# Reworking a minibinder against a Curvibacter protein

The target is a nuclear transport factor 2 family protein from Curvibacter.

Target sequence: MHQFAFKQKVMMKALVSYTPFSLKSTRAALTALAVTTLALAGCASQPKLTPEEIVKQRADERWQLLVKGDLEKAYAMLTEGYRKITPYDTYRSRIANGLWIKGEAVEVSCEPEKCEARVHLESKPPLGGRFGGNIDTYFNETWLLEDGQWRIFVQK

Starting binder sequence: QSEEESFEELMEAFEEMIKSFEENGVKFTEKEIEELQKELLKLAENSSSHDEALKKFWEYMIRLLQ

Modelled complex:
């Protein structure tokens, strides 16, 4: 199923080879300049996500990582201040594993450098059947913008 | 119903919760366990039942254990 990728390369090749005259330097120069300009404009007009959309995606990803036990990747989403004080091995010793079923940010509200994400977490309680099964919990997470990346702030 | 549950039942639930977290990779110091017990008792004073307090305590633990 790679025929579409091959067609794309042929079309790019055809576009480049549309300059059949190597001696038409004036038109070739203008065409090359126009193509370069359009490509730059195309890159600049790429769609961008809102801070709310970005933080929702990161919060959802982080909970997927916590559910899977991929704690190295989850740790990387914490603020730098946290990571400087708390080495990974210490972080790993503080994280419950096997109790989380699913987490999802259901609402995100952002200021320019700070977002609050409301998370819905489904978990197995450590108390066996006292609660009649899984627990649904809603709580807020704080996300901070650090050096162009959104990172979760966890206060200890 | 709520305030009539025995203190012993609440402490058994606490100990089960701590044990379960430890079985799932969490390491608590003795000082941390004492502080967590105090937090649960504070929640129990401000809740209509021990089950409500334990649910609030679970929410508190989620913030610490992530």

Binding was never measured; every structure and effect described here is a computed prediction.

## Round 1

Q: Is Glu9Trp + Phe21Tyr in the binder likely to harm binding?

A: No, it is predicted to be neutral, so the starting design remains the current lead. In the binder's first helix, position 9 only grazes target Arg130 with either side chain. The ring at 21 stays against target Leu99 and trades Ala96 for Pro126, which suggests that either aromatic can cover this nonpolar patch.

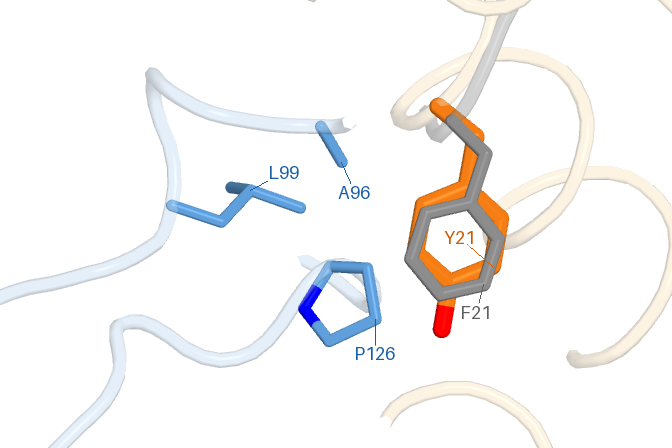
Phe21Tyr beside target Ala96, Leu99 and Pro126, with the old side chain gray, the new one orange and target residues blue. The close-ups each come from a single predicted structure, whose polar contacts are dashed; the description keeps to bonds found in a majority of the models.

## Round 2

Q: Which way does affinity move with Ile62Tyr + Leu65Trp?

A: Downward, by prediction, and the pair is dropped. In the binder's third helix, Ile62 nestles against target Trp100, Leu121, Thr137 and Phe139, while Leu65 makes only glancing contact. The variant cannot be reliably placed on the target, so crowding by the two larger rings is only a guess.

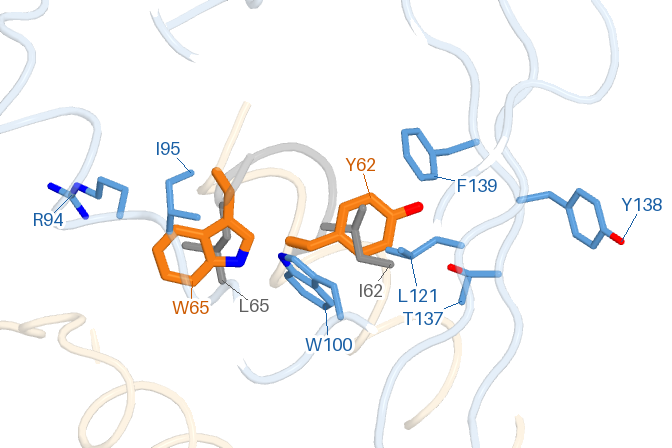
Ile62Tyr + Leu65Trp near target Arg94, Trp100, Leu121, Thr137 and Phe139.

## Round 3

Q: Is Leu54Tyr + Leu65Met worth making?

A: Probably, yes. A gain in binding is predicted, and this becomes the current lead. Tyr54, in the third helix, keeps leucine's contacts with target Leu127 and Phe131 and adds Arg130. Met65 settles against target Arg94, Ala96 and Trp100, which leucine only brushed. Fuller packing at either site could account for the gain.

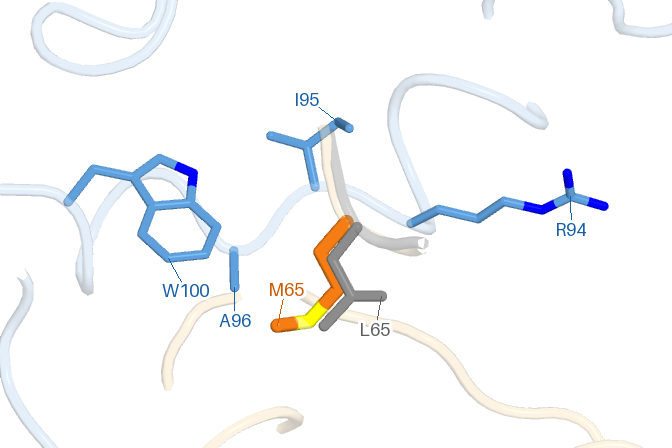
Leu65Met beside target Arg94, Ile95, Ala96 and Trp100.

## Round 4

Q: Would the Met65Arg variant bind less well than the current lead?

A: Yes, weaker binding is predicted, so methionine stays. Arginine still lies against target Arg94 and adds a backbone hydrogen bond to Ala96, but binder positions 65 and 58 both lose target Trp100. Placing a positive charge beside the target's arginine may be the cost.

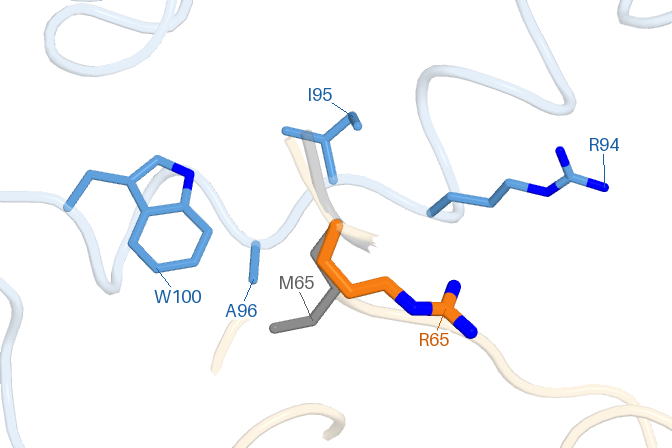
Met65Arg with target Arg94, Ala96 and Trp100.

## Round 5

Q: Is the Arg63Tyr variant a poorer binder than the current lead?

A: Yes, it is modelled as poorer and is set aside. Arg63, in the third helix, skims target Val154, whereas tyrosine hydrogen-bonds to the backbone of target Gln155. Binder Met65 meanwhile comes off target Trp100, a loss that may outweigh the new bond.

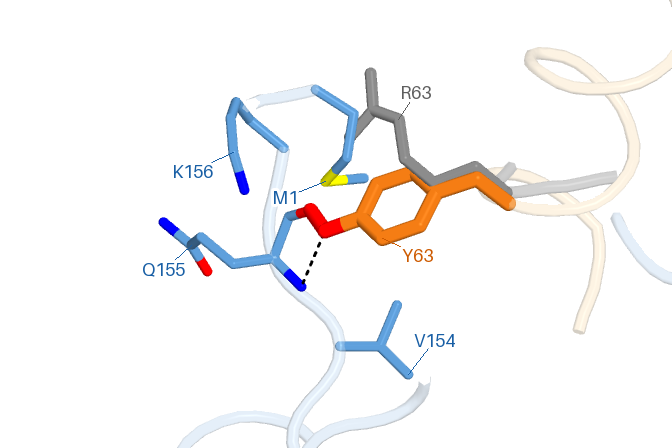
Arg63Tyr near target Val154, Gln155 and Lys156.

## Round 6

Q: Is Ser20Tyr + Ile62Tyr likely to harm binding?

A: Yes, a large loss is predicted, and neither is kept. In the first helix, Tyr20 extends serine's contact with target Pro126 to Leu99 and Pro125. Tyr62 gains a hydrogen bond to target Ser123 but loses Phe139. Binder Met17 also leaves target Pro126 and Leu127, suggesting that the added bulk disrupts existing packing. Ile62Tyr has now appeared in two losing pairs, though never alone.

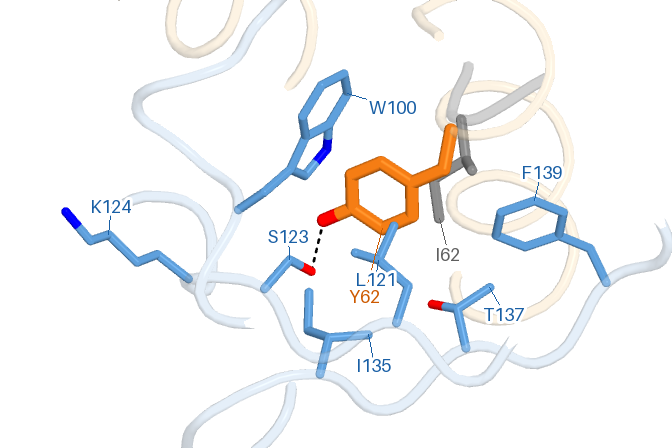
Ile62Tyr among target Trp100, Leu121, Ser123, Thr137 and Phe139.

## Round 7

Q: Which way does affinity move with Asp51Thr?

A: It is predicted to stay put, and Asp51 is retained. In the current lead this third-helix position has no lasting contact with the target, and threonine makes none either, so the charge seems dispensable here.

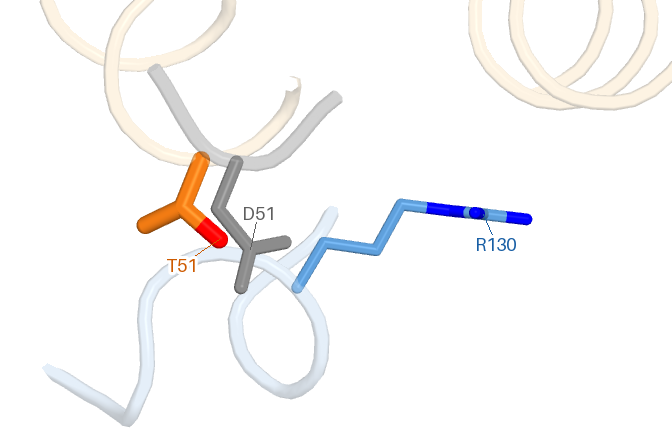
Asp51Thr shown with target Arg130.

## Round 8

Q: Is Met17Leu + Asp51Glu worth making?

A: Not for binding; no change is expected, and the current lead stands. In the first helix, leucine rests on target Pro126 and Leu127 just as methionine does, apparently an even exchange of nonpolar side chains. Glu51 only brushes target Phe131.

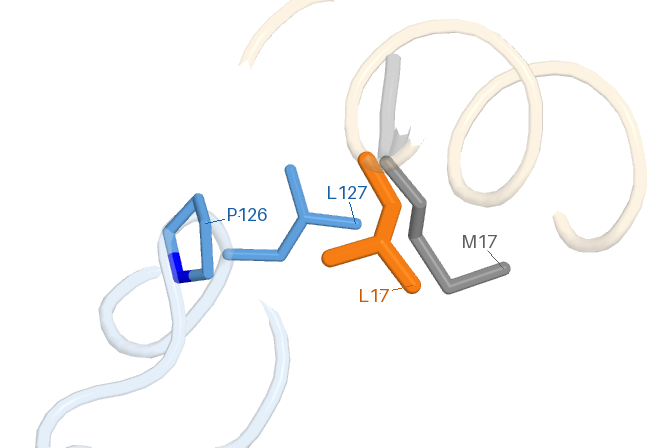
Met17Leu beside target Pro126 and Leu127.

## Round 9

Q: Would Val26Met + Asp51Glu + Trp58Val bind less well than the current lead?

A: Yes, less well by prediction, so all three are dropped. Binder loop position 26 keeps target Arg94 and Ala96, and Glu51 meets target Phe131. In the third helix, Trp58 spans target Leu99, Trp100, Ser123, Pro126 and Ile135 and hydrogen-bonds to Ser123, while valine scarcely reaches Ile135. That vacated surface is the likeliest cause, although the replacement is not isolated.

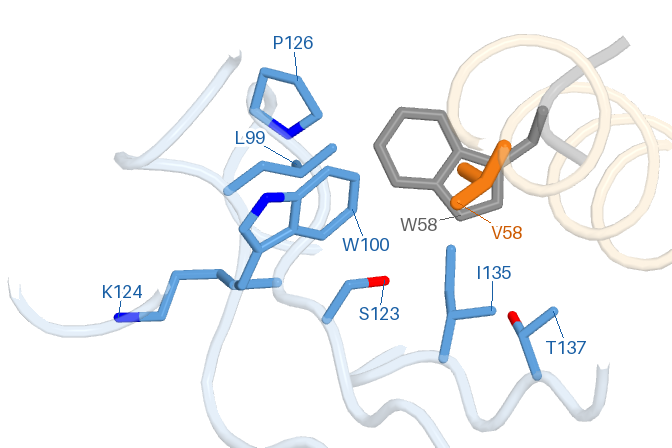
Trp58Val among target Leu99, Trp100, Ser123, Pro126 and Ile135.

## Round 10

Q: Is the Met65Tyr variant a poorer binder than the current lead?

A: No, it is predicted to bind better, and Tyr65 is carried forward. It keeps target Arg94, gives up Trp100 and forms a backbone hydrogen bond with Ala96. Binder Ala13 and Glu16 also gain target Leu127. Arg65 made the same direct contacts and fared worse, so those alone do not explain the gain. A neutral ring may suit the target's arginine better than a like charge does.

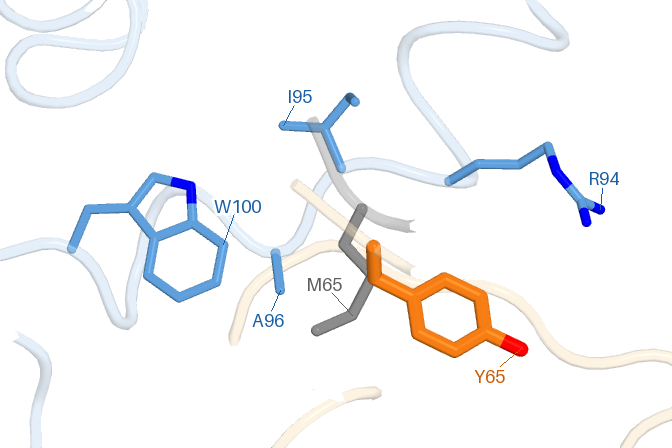
Met65Tyr beside target Arg94, Ala96 and Trp100.

## Round 11

Q: Is His50Val + Tyr54Leu + Trp58Tyr likely to harm binding?

A: No, a benefit is predicted, and all three third-helix replacements join the current lead. Val50 grazes target Arg130, where histidine had no stable contact. The restored Leu54 keeps target Leu127 and Phe131 and adds Arg130. Tyr58 retains target Pro126 and Ile135, gives up Leu99 and Pro125, and hydrogen-bonds to Ser123 instead of the Lys124 backbone. Smaller side chains may fit this target loop more easily, but the credit cannot be divided.

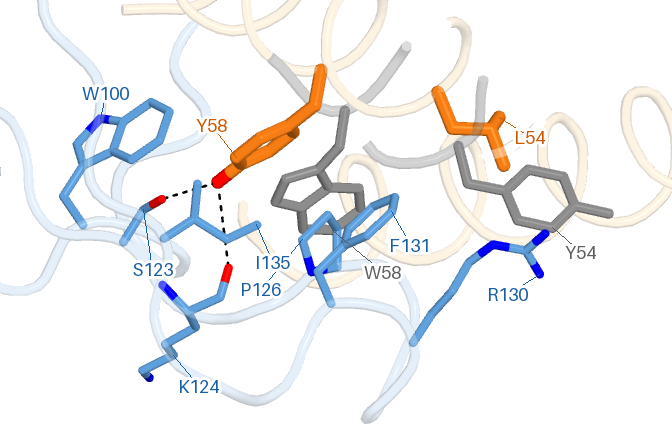
Trp58Tyr + Tyr54Leu with target Ser123, Lys124, Pro126, Arg130, Phe131 and Ile135.

## Round 12

Q: Which way does affinity move with Val26Leu + Tyr58Thr + Tyr65Phe?

A: Predicted affinity falls, and the set is discarded. Leu26 adds target Ile95, but its neighbour Lys27 loses a backbone hydrogen bond to target Ser93. Thr58 holds only target Pro126, forfeiting Ser123 and Ile135. Phe65 keeps the backbone bond to target Ala96 but leaves Arg94. Any of these losses could contribute.

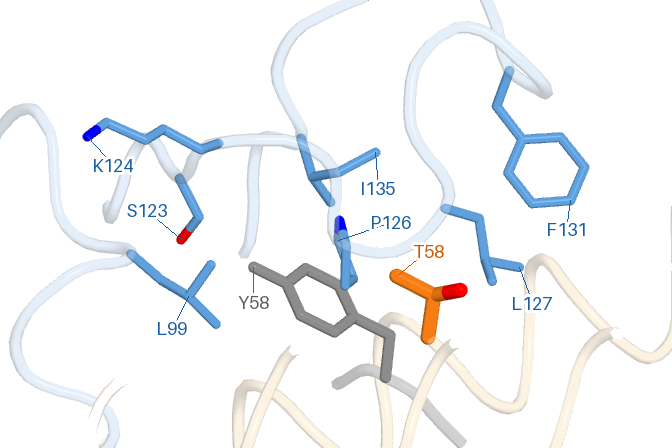
Tyr58Thr near target Ser123, Pro126 and Ile135.

## Round 13

Q: Is Glu16Lys + Lys55Arg + Glu59Ala worth making?

A: Probably not; binding is predicted to fall, so the current lead stands. In the first helix, Lys16 loosens glutamate's contact with target Leu127. In the third, Arg55 keeps target Phe131, while Ala59 hardly reaches target Thr137, on which glutamate rested. Thinner packing may be responsible, as may a more positive binder facing the target's arginines.

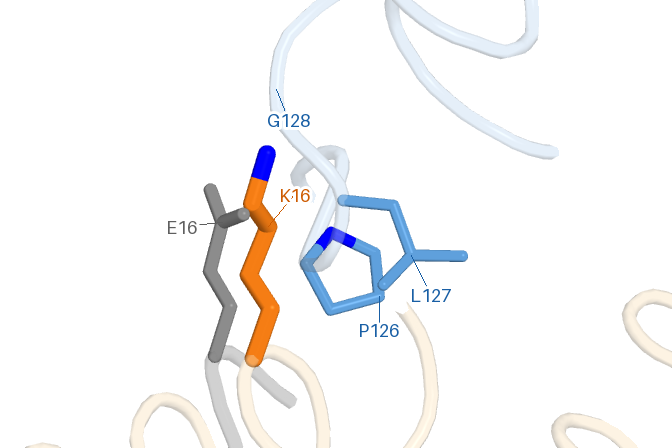
Glu16Lys beside target Pro126, Leu127 and Gly128.

## Round 14

Q: Would the Phe28Leu variant bind less well than the current lead?

A: No, it is expected to bind about as well, and Phe28 stays. Neither side chain at this binder loop position makes lasting contact with the target, which plausibly explains the indifference.

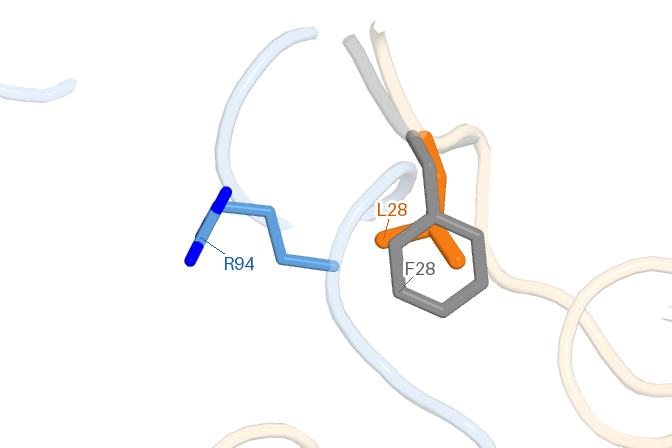
Phe28Leu shown with target Arg94.

## Round 15

Q: Is the Met17Arg variant a poorer binder than the current lead?

A: Yes, it is predicted to be far poorer, and Met17 stays. Methionine lies against target Leu127, whereas arginine shifts to Pro126. Binder Ala13 and Leu54 lose target Leu127 too, and Leu54 also leaves target Arg130. Since leucine was tolerated at 17, the charge probably upsets a nonpolar cluster.

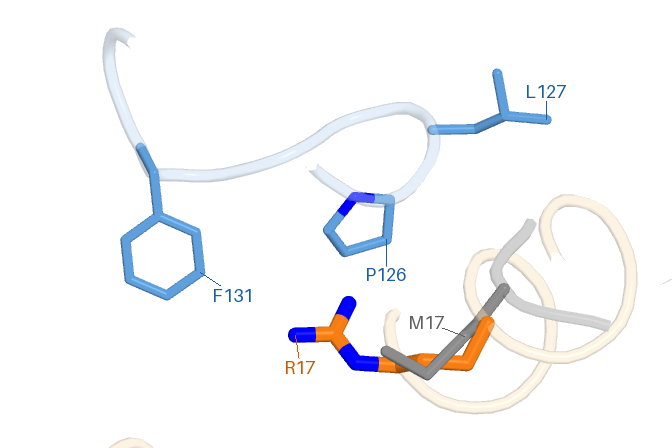
Met17Arg near target Pro126, Leu127 and Phe131.

## Round 16

Q: Is Glu16Leu likely to harm binding?

A: No, it is modelled as neutral and is not adopted. Glutamate rests on target Leu127, while leucine only skims Pro126 and Leu127. This contact seems to matter little, so its loosening alone probably does not explain round 13.

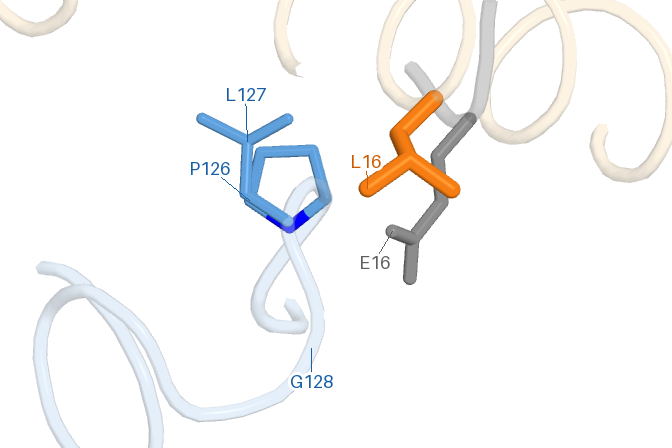
Glu16Leu beside target Pro126, Leu127 and Gly128.

## Round 17

Q: Which way does affinity move with Phe21Met?

A: Sharply downward, by prediction, so Phe21 is kept. Its ring covers target Ala96 and Leu99, but methionine reaches only Ala96, and binder Leu54 loses target Leu127. With tyrosine tolerated in round 1, the site appears to need a broad aromatic face.

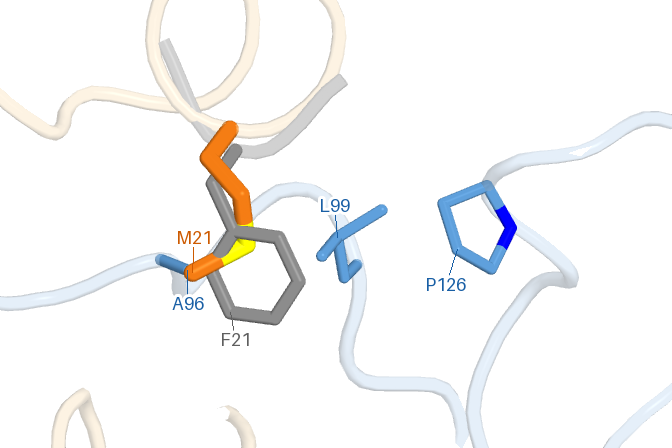
Phe21Met with target Ala96, Leu99 and Pro126.

## Round 18

Q: Is Tyr58Met worth making?

A: Probably, yes. Stronger binding is predicted, and Met58 enters the current lead. It gives up the hydrogen bond to target Ser123, keeps Pro126 and Ile135, and adds Phe131, while neighbouring contacts rearrange. The bond thus seems optional. Nonpolar reach, which the short valine and threonine lack, probably matters more.

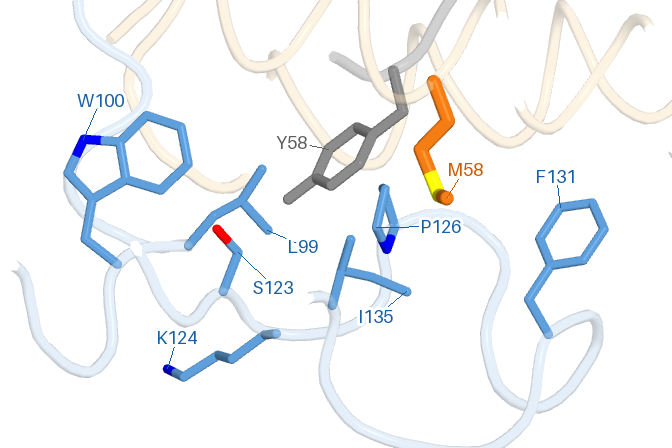
Tyr58Met among target Ser123, Pro126, Phe131 and Ile135.

## What this target wants

The best design is the one from round 18, predicted to bind far better than the start, with a confidently modelled interface. It carries His50Val + Trp58Met + Leu65Tyr, position 54 having returned to leucine.

Final binder sequence: QSEEESFEELMEAFEEMIKSFEENGVKFTEKEIEELQKELLKLAENSSSVDEALKKFMEYMIRLYQ

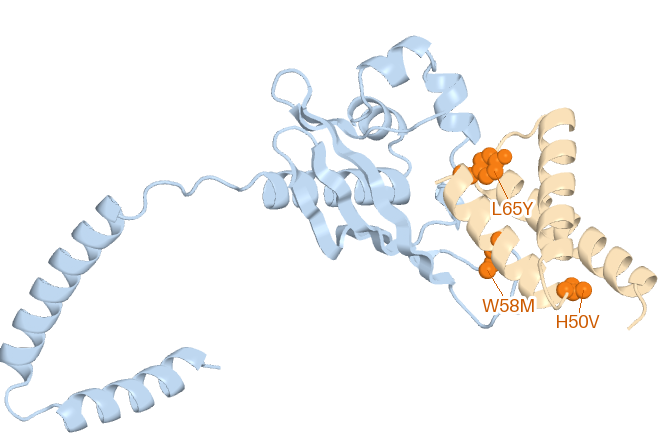
The whole final complex, with the target pale blue, the binder pale orange and side chains that differ from the start as orange spheres.

The predictions favor a largely nonpolar face built from the binder's first and third helices. In the first, they favor methionine or leucine at 17, against target Leu127, and an aromatic ring at 21, over target Leu99. In the third, they favor a long side chain at 58, best of all methionine, reaching target Pro126, Phe131 and Ile135. Leu54 and Ile62 flank it, the latter against target Trp100, and tyrosine is preferred at 65, beside target Arg94.

Polar contacts surround this face in the final model. Binder Asn24, Lys27 and Tyr65 form backbone hydrogen bonds along the target stretch from Ser93 to Gly98, and binder Arg63 bonds to the backbone of target Tyr138. Acidic binder residues pair with target Arg94 and Arg130, although positions 9 and 51 tolerated replacement when tried.

The predictions disfavor arginine at 17 or 65, methionine at 21 and tyrosine at 63. On the less certain evidence of combined replacements, they also disfavor short branched side chains at 58, tyrosine at 62 and a shift toward positive charge along the binding face.